The target was an EthD domain-containing protein from Pleosporales.

Target sequence: MPSVTVVVSYPSNHPETGEPLKFDMSYYITTHLPMIEKAWAPYGLQSWHVNEFQNPCPLSGQTPPYLVQTTCYFDTLENFKLALQNGSEEAKADVEKFSNVFPAMWVGEQVKTGTLKM

Starting minibinder: SRKRARTEADLARARRAAERGPFALFGAARDIWRGTDDEELKRELLEVQVEYYGSRERAEREARFFSRR

A model of the two together, with the target as the first chain:
């Protein structure tokens, strides 16, 4: 059964001012993400992970458009919408504690997955 | 008018933020809301949020949050 994928990405530069991202990863991991997990767990959050991208990218030498990306998996779109509606105001207000840039959020569905034998 | 032009610029800023998702809209709306005493701008900004969220209740809840310290 396909899960809903929610991607929360912090741009490498502030989209209005151009200022480089200032991001407190320690606060994010130890305070903000547990807040999100607690707030969203009642609304079908299944799992999540955080990526920090290499800057510059070792493949291209370019600055990636996002430096920090959290991916969350929800069971249904309806439950994610409830999480946003009912569980997100404090988390949105908390963003300024660790980031000078508000994140972009995208929603998708897994179309295909694969698991390799190890 | 000059005031109207500033209002349109702020509303365009909010609409551009909405293209990046609800978190970006929240941040832009909060900044505009807290940076003005223009009640007409606040009312029009609320309607941008209502349009985006599809929910007046959610937009009004966030506006109340912006008004707190």
């Amino acid at each position: 059964m396909p899960s809903v994928t929610v991607v929360v990405s912090y741009p490498s530069n502030h989209p209005e001012t151009g200022e480089p991202l200032k991001f407190d990863m320690s606060y994010y991991i130890t305070t903000h993400l547990p807040m999100i997990e607690k707030a969203w767990a009642p609304y079908g959050l299944q799992s999540w992970h955080v990526n920090e991208f290499q800057n510059p990218c070792p493949l291209s030498g370019q600055t990636p458009p996002y430096l920090v990306q959290t991916t969350c998996y929800f069971d249904t779109l309806e439950n994610f919408k409830l999480a946003l509606q009912n569980g997100s105001e404090e988390a949105k207000a908390d963003v300024e504690k660790f980031s000078n840039v508000f994140p972009a959020m995208w929603v998708g569905e897994q179309v295909k997955t694969g698991t390799l034998k190890m | 008018s000059r005031k109207r032009a500033r209002t349109e610029a702020d509303l365009a800023r909010a609409r551009r933020a909405a293209e990046r998702g609800p978190f970006a809209l929240f941040g832009a709306a909060r900044d505009i809301w807290r940076g003005t005493d223009d009640e007409e701008l606040k009312r029009e900004l609320l309607e941008v949020q209502v349009e985006y969220y599809g929910s007046r209740e959610r937009a009004e809840r966030e506006a109340r949050f912006f008004s707190r310290r």

All structures were computer models, and every effect on binding was predicted from them rather than measured.

## Mutant 1: F23W/Y52F

Under F23W/Y52F, predicted affinity for the target rose sharply. The starting design had no reliable binding pose. In the mutant, W23 on binder helix 2 nestled against target I36, W40, S88, A91, K92, V95, P103 and M105, while F52 on helix 3 made no lasting contact. The larger indole plausibly filled this mostly nonpolar pocket, although neither edit was tested alone. This mutant became the baseline.

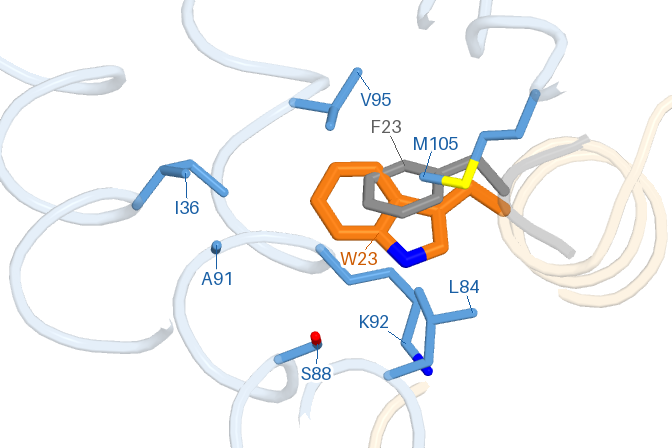
F23W near target I36, V95 and M105, with the old side chain gray, the new one orange and target residues blue. Throughout, dashed lines are the polar contacts of just the one model drawn; the text goes by what most predictions agree on, which may be fewer bonds.

## Mutant 2: R16Y/R69Q

Set against the baseline, R16Y/R69Q was predicted to bind less well. On binder helix 1, R16 had formed a salt bridge with target E16, whereas tyrosine made no stable contact. Terminal R69 had only grazed the target, and glutamine lost that touch. Binder R13 took up the bridge to E16, apparently without making good the loss.

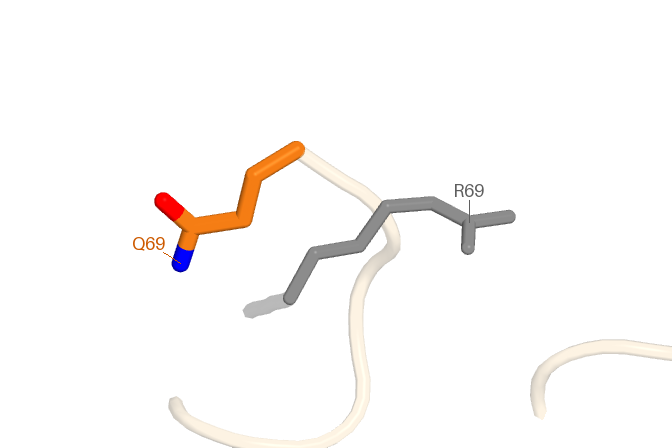
R69Q, with the old binder overlaid on the new pose and no target residue near enough to draw.

## Mutant 3: R30A/E62H

R30A/E62H greatly weakened predicted binding. Binder R30, on helix 2, had paired with target E96 and lain against F102, while E62, on helix 4, had paired with target K92. Both edits removed a complementary charge, and the model no longer placed the binder reliably.

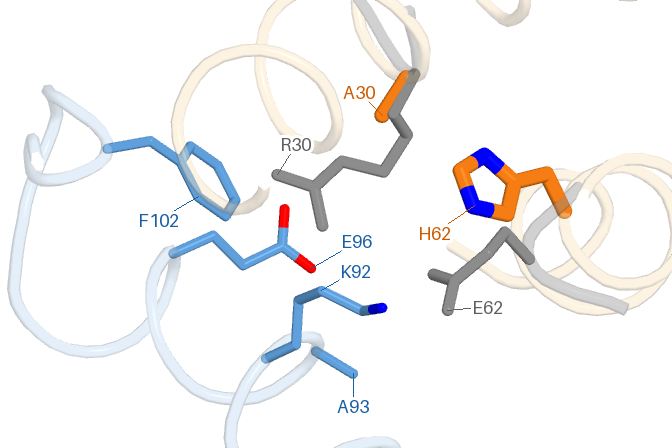
E62H and R30A on the baseline's pose, with target K92, E96 and F102.

## Mutant 4: R16K/E19P

With R16K/E19P, computed affinity fell steeply. Lysine kept the charge but not the bridge to target E16, which passed to binder R13 and R20. P19 brushed target W106 just as E19 had. Proline lacks a backbone NH and may have disturbed helix 1, a cost the contacts would not show.

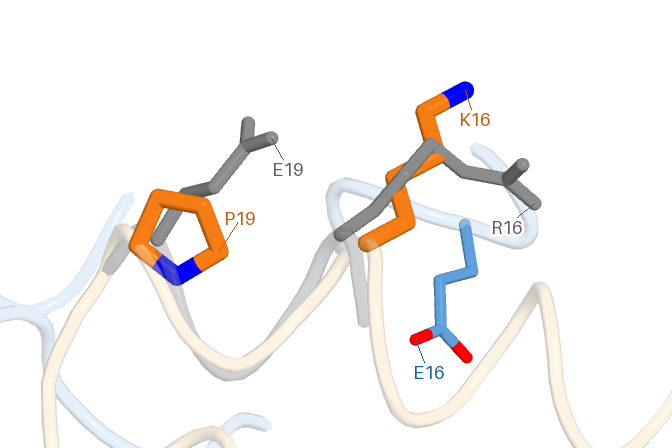
R16K and E19P, with target E16.

## Mutant 5: G27D/R34N

G27D/R34N was predicted to be far inferior to the baseline, and no dependable pose remained. On binder helix 2, G27 had skimmed target F102 and R34 had bridged to target E96. Aspartate may have crowded a nonpolar surface, and neutral asparagine could not replace the ion pair.

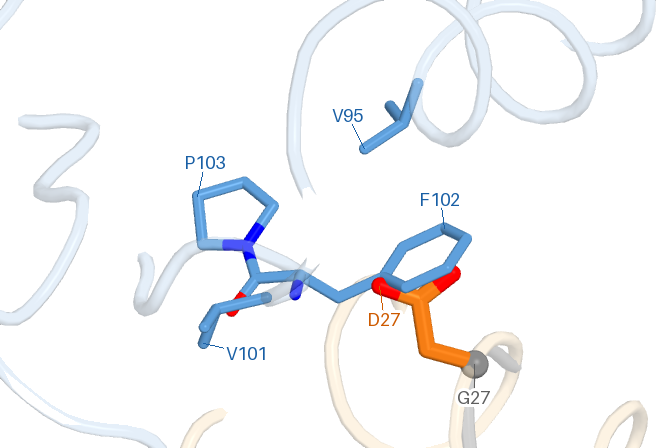
G27D on the baseline's pose, near target V95, F102 and P103.

## Mutant 6: R30H/E62W

R30H/E62W severely weakened modelled binding and left the pose uncertain. The edits removed the same bridges to target E96 and K92 as in mutant 3. Ring-shaped side chains evidently did not compensate for the missing charges.

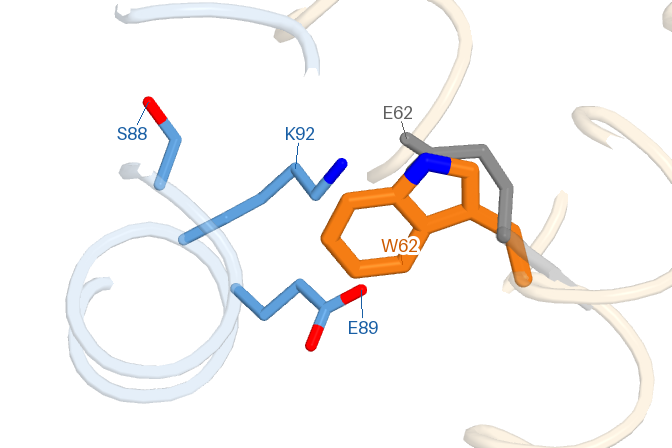
E62W on the baseline's pose, near target S88, E89 and K92.

## Mutant 7: P22A/G27A

Under P22A/G27A, predicted affinity dropped sharply, and the pose became unreliable. Binder P22 had rested against target L84 and M105, and G27 had lain beside F102. Alanine may have offered too little packing at the first site or too much bulk at the second.

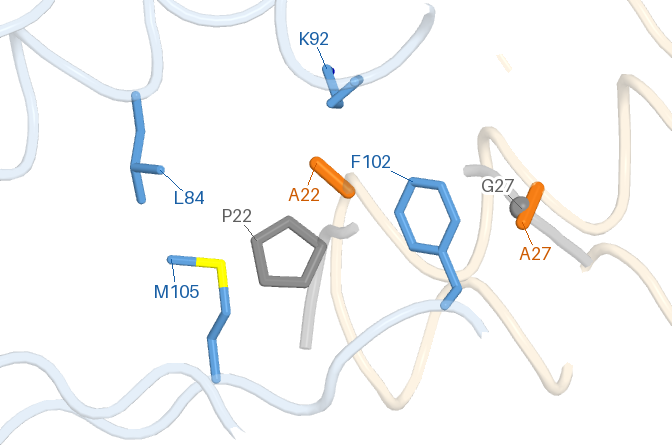
P22A and G27A, with target L84, F102 and M105.

## Mutant 8: R13N/A24M

Compared with the baseline, R13N/A24M had much poorer predicted binding. Binder N13 still touched target E16, though without arginine's favorable charge. M24 packed against target A104, where A24 had only skimmed F102 and P103, and binder R20 lost contact with target P15. The bulkier methionine may have displaced its neighbors, but the contacts did not readily explain so large a loss.

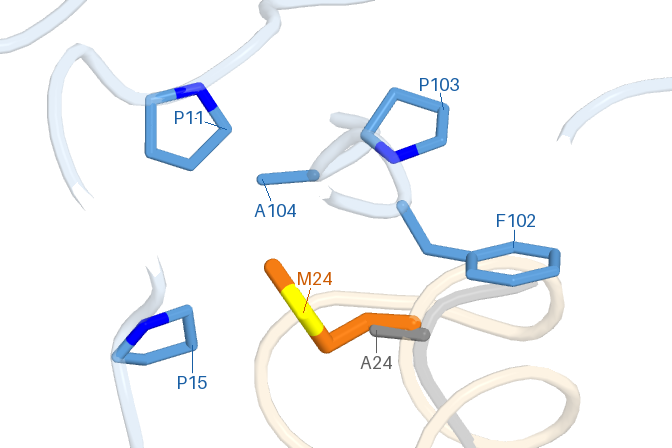
A24M near target P15, F102, P103 and A104.

## Mutant 9: E19D/F65L

E19D/F65L strengthened predicted binding. Binder D19 remained at the fringe of target W106, and L65 on helix 4 packed against target E89 as F65 had. The salt bridge to E89 passed from binder R61 to R68, while R30 lost its packing on target E96 but kept its bridge. The smaller leucine perhaps let the binder's tail settle better, though the edits were not separated. Both were carried into the new baseline.

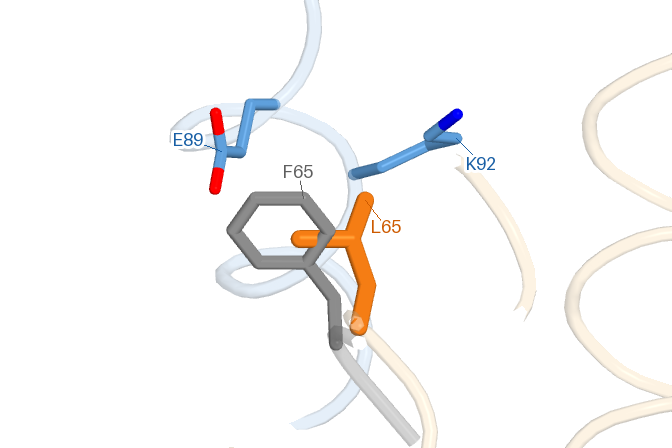
F65L near target E89 and K92.

## Mutant 10: P22I/E62H

With P22I/E62H, computed affinity fell a long way, and no trustworthy pose emerged. Binder E62 could no longer pair with target K92. Isoleucine kept position 22 nonpolar, but may not have reproduced proline's fit against target L84 and M105 or its shaping of the start of helix 2.

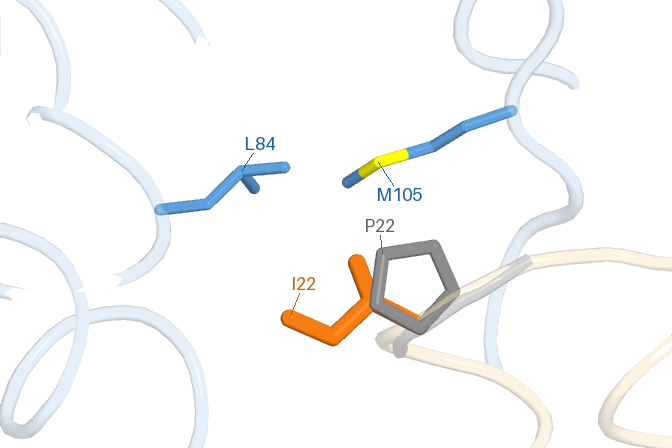
P22I on the baseline's pose, with target L84 and M105.

## Mutant 11: E62Y/L65F

E62Y/L65F was predicted to be inferior to the baseline. Binder Y62 packed against target E89 and K92, trading the salt bridge with K92 for a hydrogen bond. F65 lay on target A93 instead of E89, and the bridge to E89 returned from binder R68 to R61. Binder W23 also lost contact with target W40, suggesting that added bulk on helix 4 shifted the anchor.

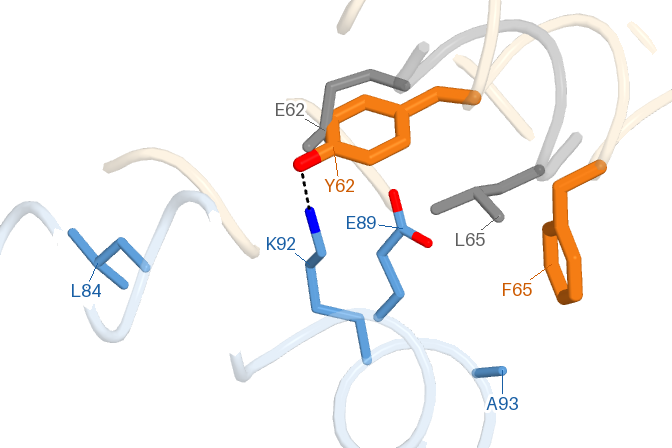
E62Y and L65F, with target E89, K92 and A93.

## Mutant 12: R58E/R68E

R58E/R68E left predicted binding essentially unchanged, and the baseline was retained. Binder E58 still packed on target Q85 and removed a positive charge near target K92. Binder E68, however, turned a salt bridge with target E89 into a meeting of like charges. The effects may have cancelled, or both positions may have mattered little.

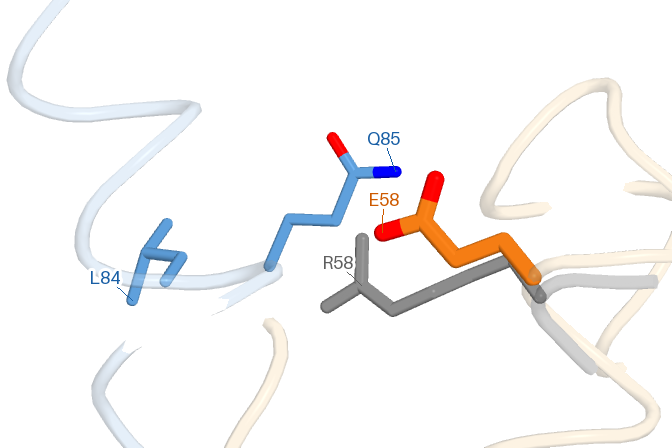
R58E near target L84 and Q85.

## Mutant 13: R20K/E62N

Under R20K/E62N, predicted affinity declined steeply, with no reliable pose. Binder R20 had packed on target P15 and A104 and made a backbone hydrogen bond to M105. Lysine could in principle have kept that bond, while asparagine gave up the charge facing target K92. Either edit could have been responsible.

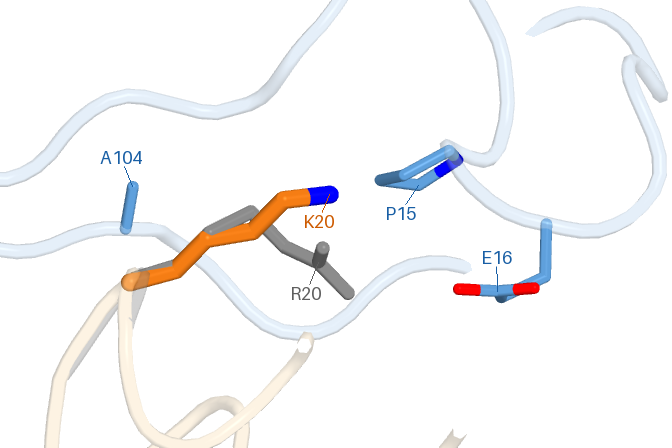
R20K on the baseline's pose, with target P15, E16 and A104.

## Mutant 14: R30T/E62Q

Against the baseline, R30T/E62Q showed far weaker modelled binding and no settled pose. Threonine was probably too short to span target E96 and F102, and glutamine kept glutamate's size without its charge. All three mutants that changed both binder positions lost the pose, suggesting that at least one bridge was needed.

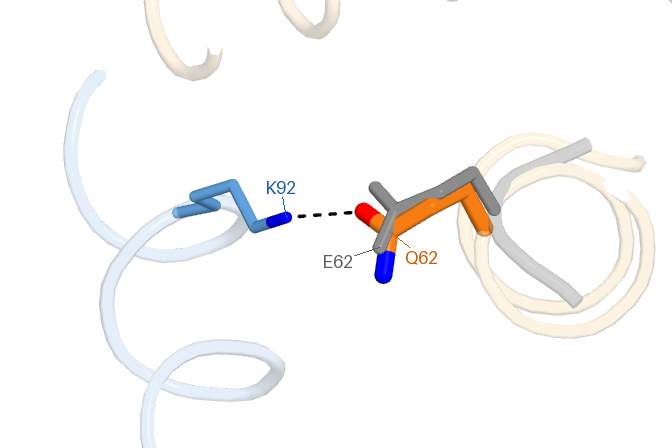
E62Q beside target K92.

## Mutant 15: W23Q/E62Y

W23Q/E62Y greatly weakened predicted binding, leaving the binder without a dependable placement. Glutamine replaced the broad ring that had filled the pocket around target W40, V95 and M105. Since binder Y62 had been compatible with a pose in mutant 11, losing the tryptophan was probably the heavier blow.

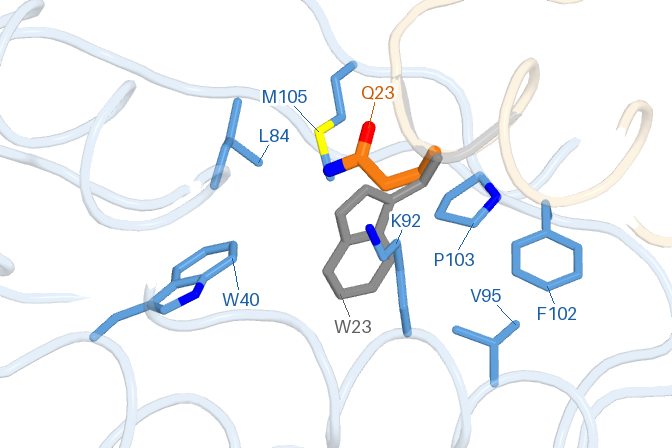
W23Q on the baseline's pose, with target W40, V95, P103 and M105.

## Mutant 16: R16E/R30E

With R16E/R30E, computed affinity plunged and the pose was no longer credible. These binder arginines had bridged to target E16 and E96, respectively. Reversing their charges presumably turned attraction into repulsion at both sites.

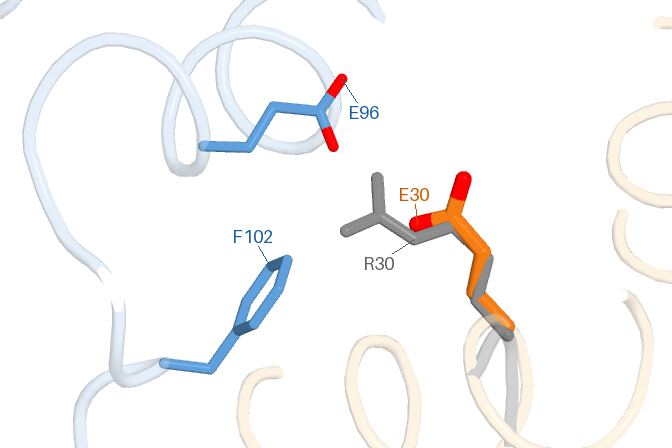
R30E on the baseline's pose, with target E96 and F102.

## Mutant 17: R20M/R61L

R20M/R61L was predicted to bind less well than the baseline. Binder M20 preserved the packing on target P15 and A104 and the backbone bond to M105, while L61 lost R61's glancing contacts with target Q85 and N86. These small changes explained little, though removing positive charge near an acidic surface may have contributed.

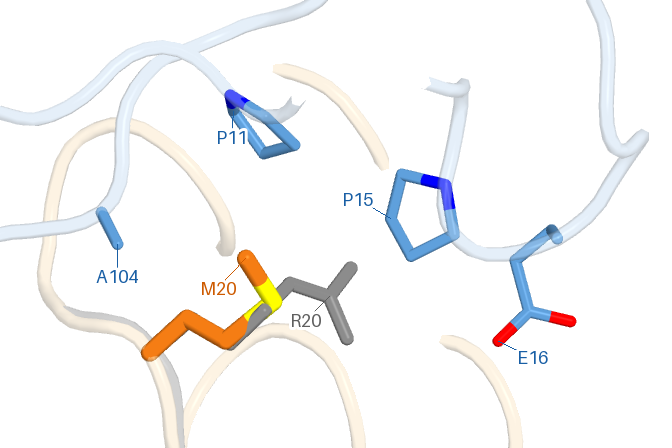
R20M near target P15, E16 and A104.

## Mutant 18: F26A/R58H

F26A/R58H weakened predicted binding. Binder F26 had packed on target K92 and F102, but alanine reached only K92. H58 kept the contact with target Q85, and binder R68 lost its bridge to target E89. Although binder R30 regained packing on target E96, that apparently did not make up for what was lost.

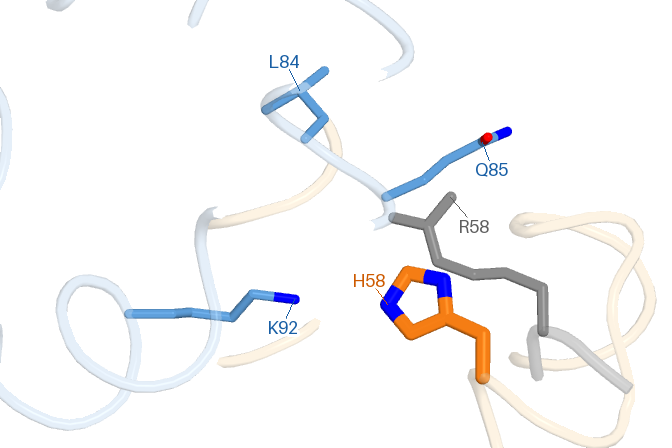
R58H near target L84, Q85 and K92.

## The final design

The best design was mutant 9, carrying E19D/F23W/Y52F/F65L. It had a confidently modelled interface and far stronger predicted binding than the starting design.

Final sequence: SRKRARTEADLARARRAADRGPWALFGAARDIWRGTDDEELKRELLEVQVEFYGSRERAEREARLFSRR

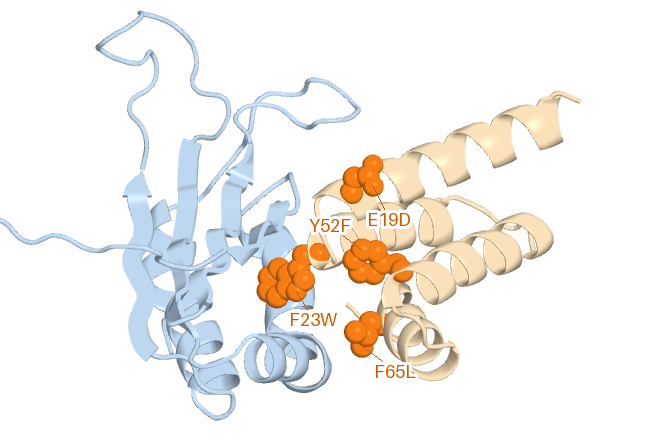
The final complex, with the target pale blue, the binder pale orange and side chains that differ from the start as orange spheres.

Because edits always came in pairs, preferences at single positions remained inferences. The predictions favored a large aromatic anchor, binder W23, in the pocket formed by target W40, A91, V95, P103 and M105. Around it they favored P22 against target L84 and M105, F26 against target K92 and F102, and little bulk at binder positions 24 and 27. Binder R20 added packing and a backbone hydrogen bond to target M105.

At the rim, the predictions favored complementary charges: arginines at binder positions 13 and 16 facing target E16, arginines at 30 and 34 facing target E96, and glutamate at 62 facing target K92. Leucine appeared preferable to phenylalanine at binder position 65, beside target E89, while positions 58 and 68 tolerated a joint charge reversal. The changes to avoid, on these predictions, were a smaller or polar anchor, replacement of P22, proline within helix 1, crowding near target F102, and loss or reversal of the charges facing target E16, K92 and E96.